Target, a DUF6894 family protein from an unclassified Microvirga: MLYFFHVQLKEDVVCDTSGVELPDIESARSIALQSARELVAEAVRLGRDTDFEAILVADVHGSPIIHVAAGDVVPNSLRHQTRSPALL

Starting binder, a nanobody: EVKLVESGGGLVQPGGSLRLSCAASGSISLLRGIGWYRQTPGKQRDLVADIIFGIIINYGDSVKGRFTISRDNTKNTVYLQMNSLKPEDTAVYYCYGKTYYNPEYWGQGTQVTVSS

Structure prediction before any mutation:
Amino acid sequence: MLYFFHVQLKEDVVCDTSGVELPDIESARSIALQSARELVAEAVRLGRDTDFEAILVADVHGSPIIHVAAGDVVPNSLRHQTRSPALL
Amino acid sequence: EVKLVESGGGLVQPGGSLRLSCAASGSISLLRGIGWYRQTPGKQRDLVADIIFGIIINYGDSVKGRFTISRDNTKNTVYLQMNSLKPEDTAVYYCYGKTYYNPEYWGQGTQVTVSS
């Protein structure tokens, strides 16, 4: 089946006009997760803020079927590093 | 920004082999696609081989079974192994990358000449 991998930015969407043929939706989910991880990891490596918000996977009809937010791929321990001031 | 640098071109006899390398200044896992195109004078650049999402490999029909694309993420490099070379494979070979944000990057090209 043909899947389209769009990149959601703060004020724009970078559309995938070609798509890619994959055997199933779980293959598309795996690619979306890995793509989001690579984009987040690059921002961390460069010490840069990023406009990247999500990978959006759509089918041939343009129907959204998978959403992977940038925050979804940050390990939980790193997302909750701000400790309560009451604990310090 | 990604910078792509090819190496490994040269003169080779028909039936010979050659290995092209493309070194990237950024991580190649940030490229939605990376691979090789070739161009003869007066013609469009044609797909030779690419790797999409790091796992999907495509070949041009005229090179399938003779050429092999691979990558080494630890060296940030993509390779094109070219076997059973023919005079028709004579071209400038370009490394090509496309990011998830659509910008495309091209190397400077390396000449491959298959001739007696």

Numbering runs sequentially along each chain, not by an antibody scheme. The target's site combines a helical face (Ile31, Gln34, Ser35, Glu38, Leu39, Glu42, Arg45, Leu46), hydrophobic strand residues (Phe5, Val7, Leu9, Val14, Val20, Leu22) and loop residues Cys15, Asp16 and Phe52. The binder meets it with three loops, CDR1, CDR2 and CDR3.

Every structure and outcome here is computed, and none is measured. Each variant mutates the reference, the best binder so far.

## Variant 1

Problem: True or false: Leu30Ile, Tyr100His and Tyr101Asn together strengthen predicted binding?

Solution: False; it gets much weaker, and no reliable pose emerges. In the reference, CDR1's Leu30 touches target Leu39 and Glu42. In CDR3, Tyr100 hydrogen-bonds to target Ser35, and Tyr101 covers target Val7, Leu9 and Leu39. Smaller polar replacements probably suit this greasy patch poorly.

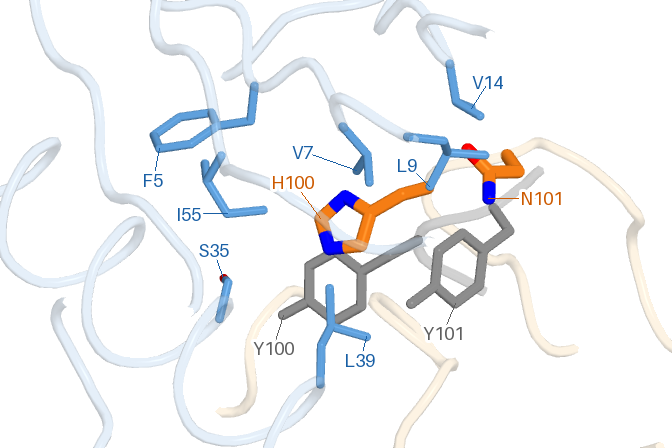
Tyr100His and Tyr101Asn on the earlier pose near target Val7, Leu9, Ser35 and Leu39, with old side chains gray, new ones orange and target residues blue. Here and below, any dashes link polar atoms that lie close in one sampled model; the text goes by what most predictions agree on, which may be fewer bonds.

## Variant 2

Problem: Does the Arg32Ser, Phe53Leu, Ile55Ala variant bind more tightly or more loosely?

Solution: Far more loosely, by prediction, with no dependable pose. CDR1 gives up Arg32's salt bridge to target Asp16. CDR2 shrinks Phe53, which covers target Phe5, Val20 and Ile31, and Ile55, which also meets Ile31. Any of these losses could contribute.

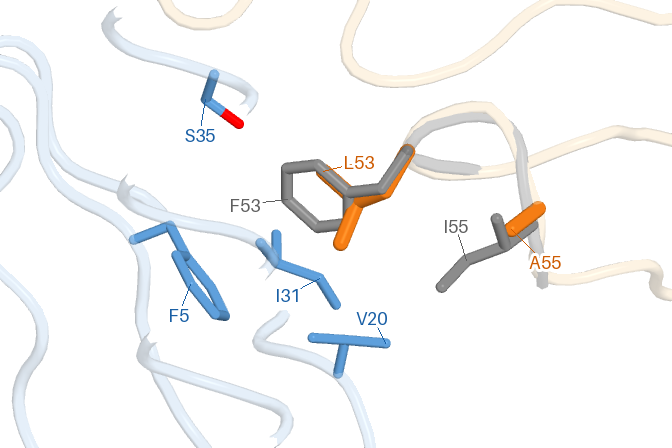
Phe53Leu and Ile55Ala on the earlier pose, beside target Phe5, Val20 and Ile31.

## Variant 3

Problem: Would Ile55Leu tighten or loosen the grip?

Solution: Neither, the prediction says. Leucine only grazes target Ile31, where isoleucine rests against it, so this contact seems to matter little.

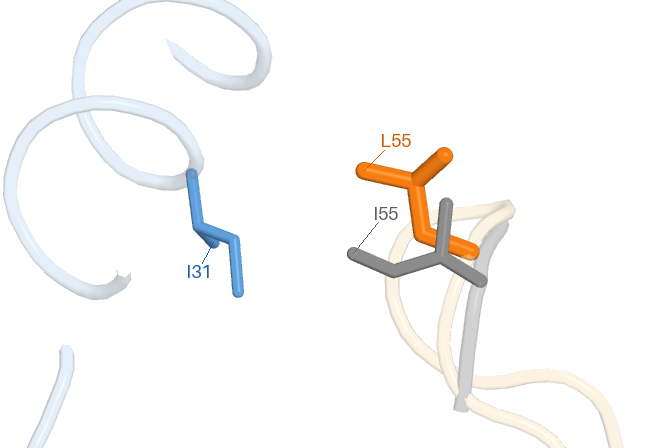
Ile55Leu beside target Ile31.

## Variant 4

Problem: Imagine a binder differing only by Asn102Trp. How would its affinity compare?

Solution: Predicted affinity is lower. CDR3's Asn102 lies against target Val14, whereas the tryptophan variant has no trustworthy pose. The large ring may not fit.

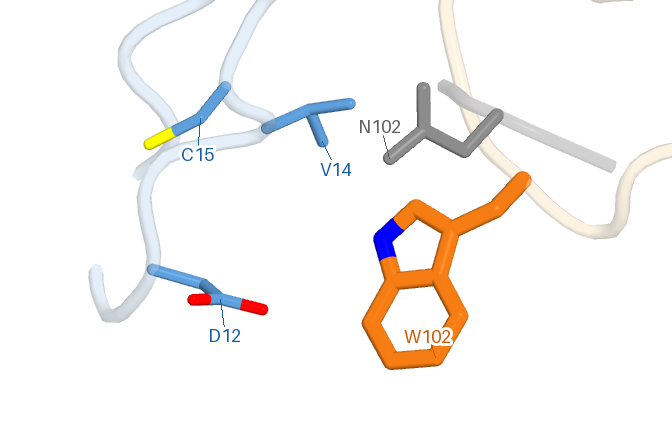
Asn102Trp near target Asp12, Val14 and Cys15.

## Variant 5

Problem: Would Ser29Asn, Leu30Ile and Gly54Phe be worth keeping?

Solution: Yes, predicted binding improves, and this becomes the reference. In CDR2, Phe54 covers target Gln34, Ser35 and Glu38, where glycine makes no lasting contact. This added surface plausibly outweighs the losses: position 29's hydrogen bond to target Glu38, position 30's contact with target Leu39, and position 55's with target Ile31. No mutation is isolated, however.

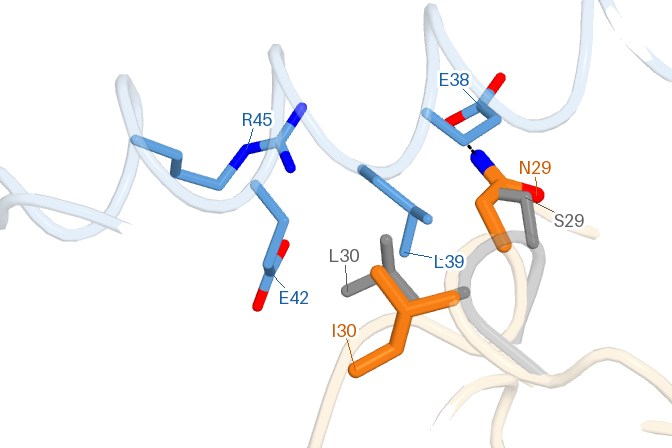
Leu30Ile and Ser29Asn beside target Glu38, Leu39, Glu42 and Arg45.

## Variant 6

Problem: Do Ser27Gln, Ile57Thr and Pro103Asp represent an improvement?

Solution: Yes, a large predicted one, and all three carry forward. CDR1's longer Gln27 settles against target Glu42, which serine hardly reaches. Binder Ile30 now meets target Leu39, and Asn102 hydrogen-bonds to the target's Cys15 backbone. Positions 57 (CDR2) and 103 (CDR3) make no stable contact before or after, so any effect is probably indirect.

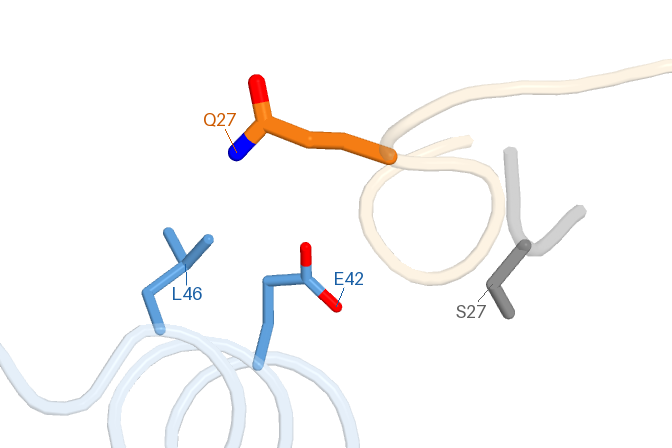
Ser27Gln near target Glu42 and Leu46, with the old binder laid onto the new pose.

## Variant 7

Problem: True or false: Ile55Ser, Tyr101Phe and Asn102Gly strengthen predicted binding?

Solution: False; it is essentially unchanged, so the reference stays. Phe101 retains target Val7, Leu9 and Leu39, suggesting the ring matters more than the hydroxyl. Gly102 loses the backbone hydrogen bond without net cost, and position 55 remains out of contact.

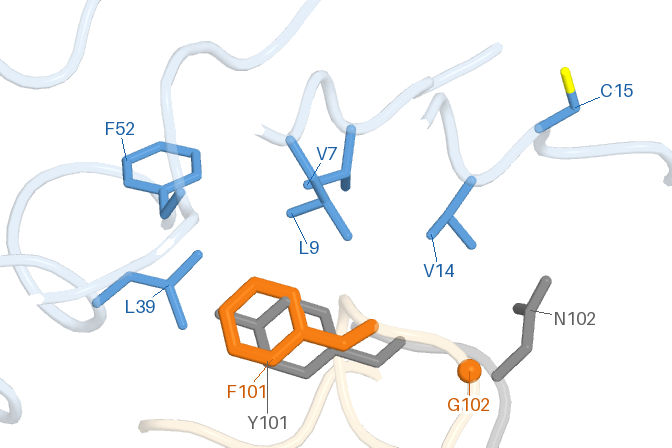
Tyr101Phe and Asn102Gly near target Val7, Leu9, Val14, Cys15 and Leu39.

## Variant 8

Problem: Does the Asn29Ser, Phe53Met, Tyr100Phe variant bind more tightly or more loosely?

Solution: Neither; it is expected to bind about as well. Flexible, hydrophobic Met53 keeps phenylalanine's partners. Phe100 still covers target Ser35 and Leu39 but loses its hydrogen bond, which Ser29's new bonds to target Glu42 and Arg45 may offset.

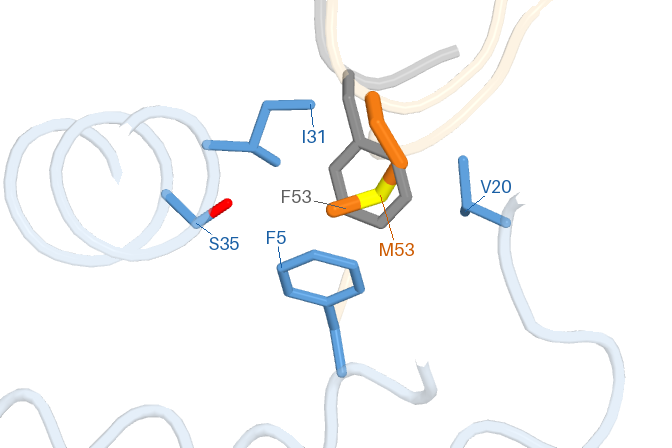
Phe53Met beside target Phe5, Val20, Ile31 and Ser35.

## Variant 9

Problem: Would Arg32Pro, Ile52Leu and Phe54Leu tighten or loosen the grip?

Solution: Loosen it greatly, in a model with a different pose. Proline cannot form the salt bridge to target Asp16. CDR2's position 52 leaves target Val20, and Leu54 trades target Gln34 for Leu39. The causes cannot be separated.

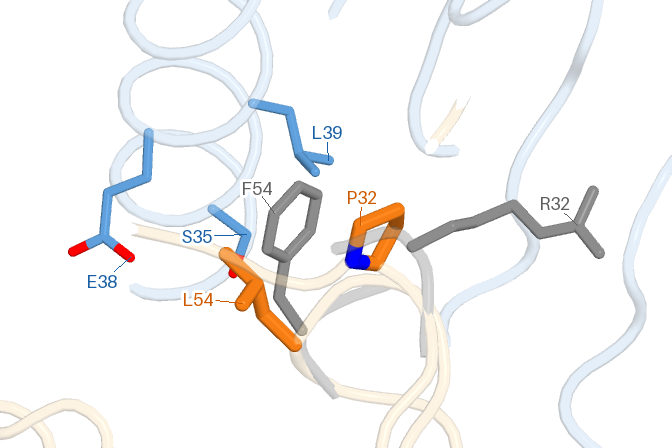
Phe54Leu and Arg32Pro with target Ser35, Glu38 and Leu39, the old binder laid onto the new pose.

## Variant 10

Problem: Imagine a binder with Gln27Arg, Ile52Met and Asn102Ile. How would its affinity compare?

Solution: Computed affinity is lower. Arg27 gains a salt bridge to target Glu42, but Met52 loses target Val20, and Ile102 loses the Cys15 hydrogen bond and only brushes Val14. An exposed charge pair apparently cannot repay the lost fit.

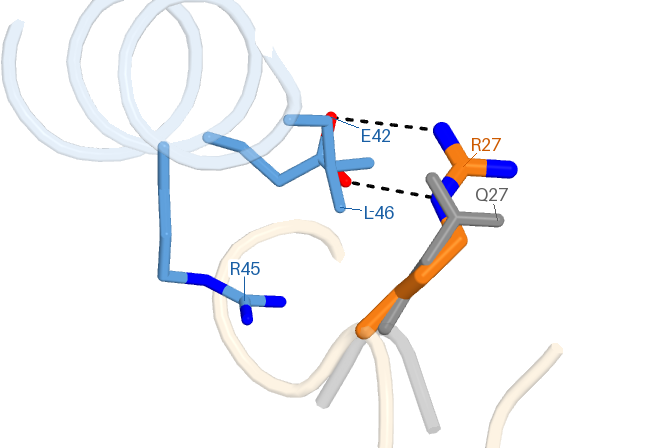
Gln27Arg near target Glu42, Arg45 and Leu46.

## Variant 11

Problem: Would Arg32Gln, Ile52Phe and Ile56Phe be worth keeping?

Solution: No, predicted binding declines sharply, leaving no credible pose. Both CDR2 isoleucines rest on target Val20, where two rings may be crowded. Neutral glutamine also cannot form the salt bridge to target Asp16.

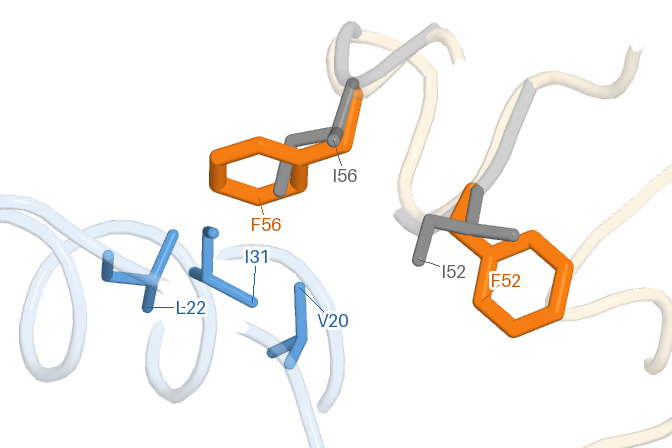
Ile56Phe and Ile52Phe on the earlier pose, near target Val20, Leu22 and Ile31.

## Variant 12

Problem: Do Ile52Leu, Tyr101Trp and Asn102Gly represent an improvement?

Solution: No, a large predicted regression, with an altered pose. Trp101 leaves the hydrophobic patch for target Arg48, Leu52 loses target Val20, and Gly102 has no lasting partner. Since Variant 7 tolerates Gly102, the other two mutations are likelier causes.

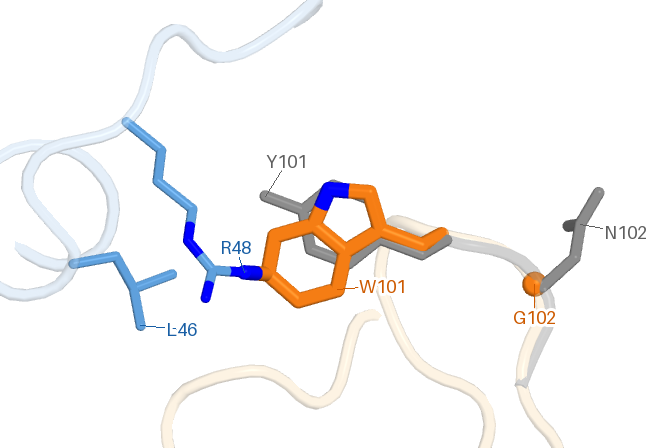
Tyr101Trp and Asn102Gly with target Leu46 and Arg48, the old binder laid onto the new pose.

## Variant 13

Problem: True or false: Tyr101Trp alone strengthens predicted binding?

Solution: False; it gets much weaker. The ring moves from target Val7, Leu9 and Leu39 to Leu46 and Arg48. The pose shifts, and binder Gln27 and Ile30 lose their packing on the helix. Tryptophan seems too large for tyrosine's place.

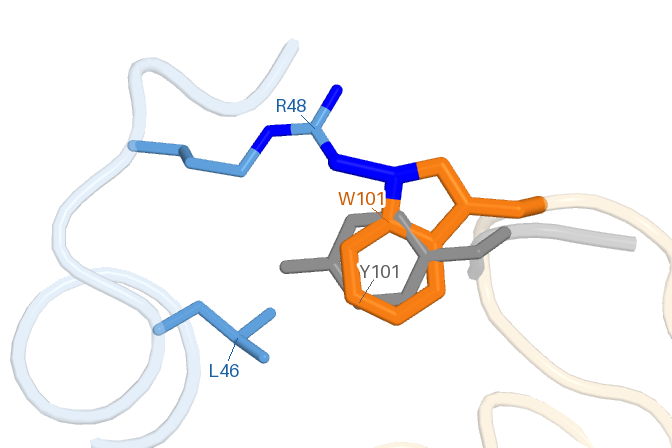
Tyr101Trp near target Leu46 and Arg48, with the old binder laid onto the new pose.

## Variant 14

Problem: Does the Ile55Glu variant bind more tightly or more loosely?

Solution: More tightly, by prediction, and it becomes the reference. Neither side chain stays in touch with the target, so contacts do not explain the gain. Glutamate may simply suit an exposed position.

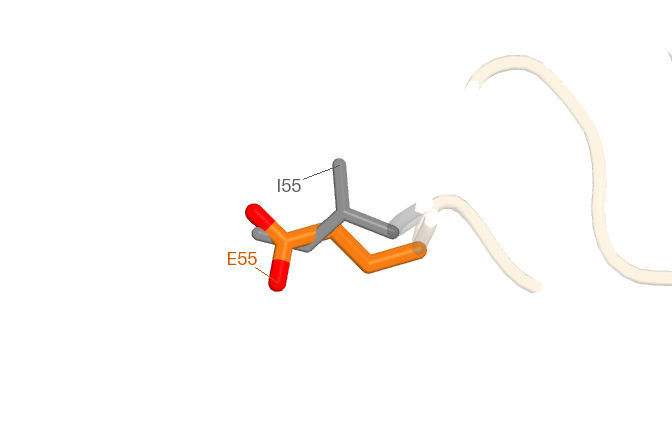
Ile55Glu, with no target residue close enough to draw.

## Variant 15

Problem: Would Phe53Tyr tighten or loosen the grip?

Solution: Neither, in the model. Tyrosine keeps target Phe5, Val20 and Ile31 and adds a hydrogen bond to Asp16. Binder Arg32 gains contacts too, but Gln27 loses a hydrogen bond to target Glu42 and Ile30 leaves target Leu39, perhaps cancelling the benefit.

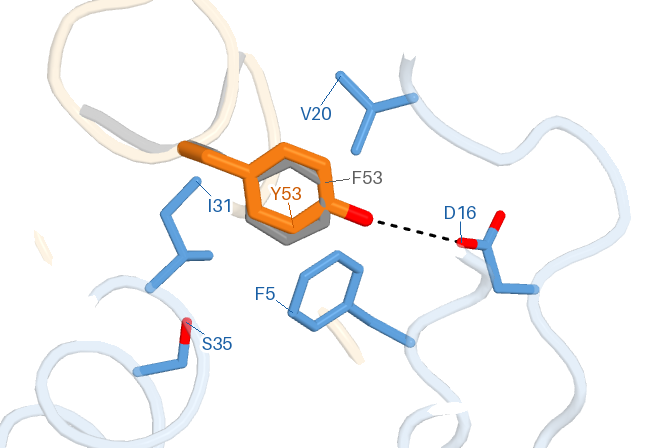
Phe53Tyr beside target Phe5, Asp16, Val20 and Ile31.

## Variant 16

Problem: Imagine a binder differing only by Tyr100Ile. How would its affinity compare?

Solution: Predicted affinity is far lower, with no convincing pose. Tyrosine covers target Ser35 and Leu39 and hydrogen-bonds to Ser35. Because Variant 8 tolerates phenylalanine, the missing flat ring probably matters more than the missing hydroxyl.

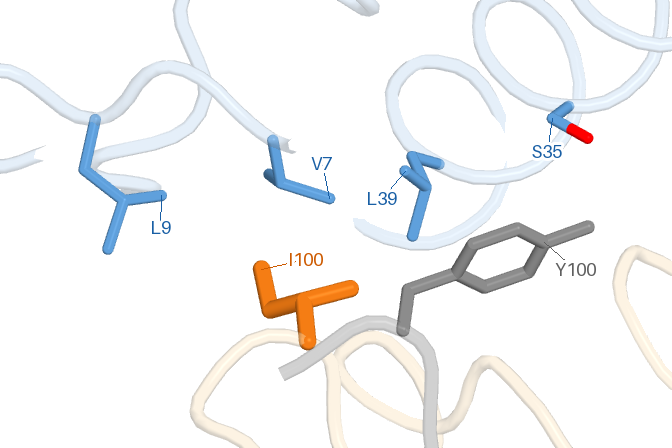
Tyr100Ile near target Val7, Leu9, Ser35 and Leu39.

## Variant 17

Problem: Would Asn29Tyr, Phe54Thr and Tyr101Met be worth keeping?

Solution: No, predicted binding declines. Tyr29 adds contact with target Arg45, but small Thr54 merely skims the helix, and Met101 keeps target Val7 and Leu9 while losing Leu39. Reduced coverage of the helix is a plausible cause.

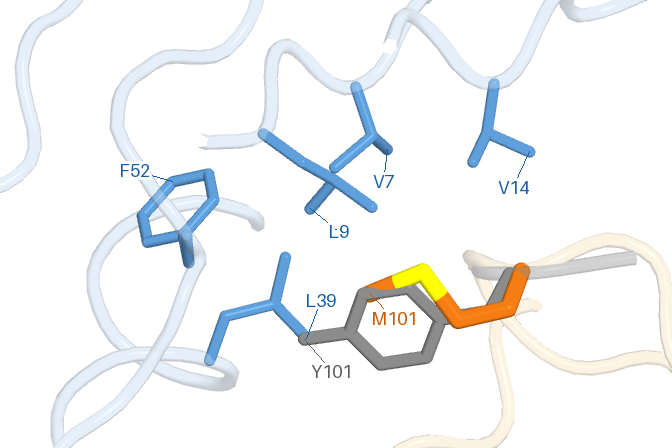
Tyr101Met near target Val7, Leu9, Val14 and Leu39.

## Variant 18

Problem: Does Gln27Asn represent an improvement?

Solution: No; predicted binding is neither better nor worse, and the reference stays. The shorter amide still hydrogen-bonds to target Glu42, though it no longer packs against it, so either length seems adequate.

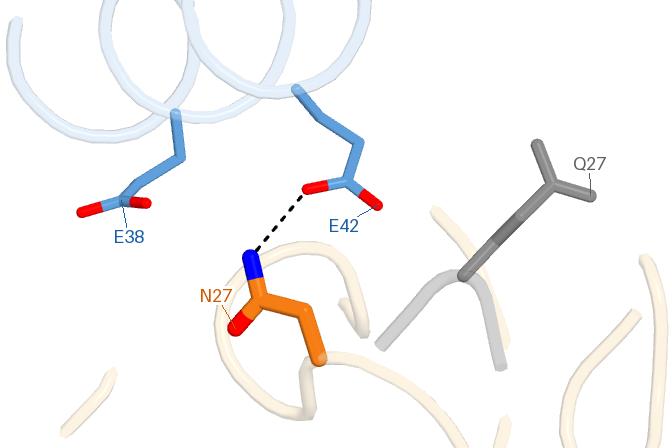
Gln27Asn near target Glu38 and Glu42, with the old binder laid onto the new pose.

## What the target wants

The best design is Variant 14, predicted to bind far better than the start and modelled with a confident interface. It carries Ser27Gln, Ser29Asn, Leu30Ile, Gly54Phe, Ile55Glu, Ile57Thr and Pro103Asp.

Its sequence: EVKLVESGGGLVQPGGSLRLSCAASGQINILRGIGWYRQTPGKQRDLVADIIFFEITNYGDSVKGRFTISRDNTKNTVYLQMNSLKPEDTAVYYCYGKTYYNDEYWGQGTQVTVSS

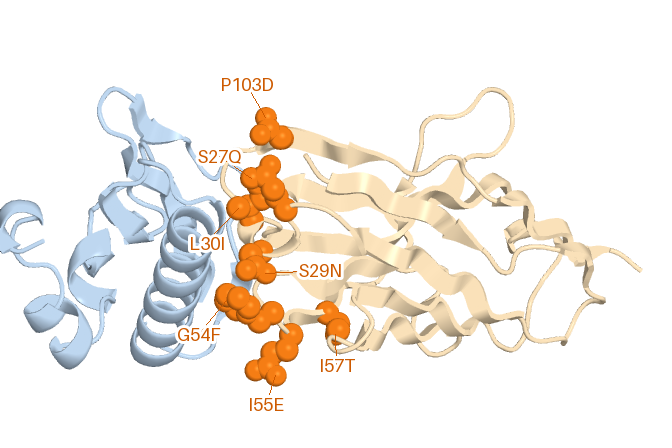
The whole final complex, target pale blue and binder pale orange, with side chains that differ from the start as orange spheres.

The predictions favor single aromatic rings at binder positions 100 and 101, over target Ser35, Leu39, Val7 and Leu9. Position 53 suits phenylalanine, tyrosine or apparently methionine against target Phe5, Val20 and Ile31. Phe54 covers the helix, and Ile52 and Ile56 rest on target Val20, though none of these three is tested alone.

At the edges, they favor an amide at position 27 for target Glu42, with Asn29 and Ile30 alongside, a small residue at 102 near target Val14, and glutamate at 55, away from the target.

They disfavor tryptophan at 101 or 102 and isoleucine at 100. Replacing Arg32 or Ile52 also looks risky: every such variant fares worse, although each carries other mutations, and Arg32's salt bridge is not among the final design's steady contacts.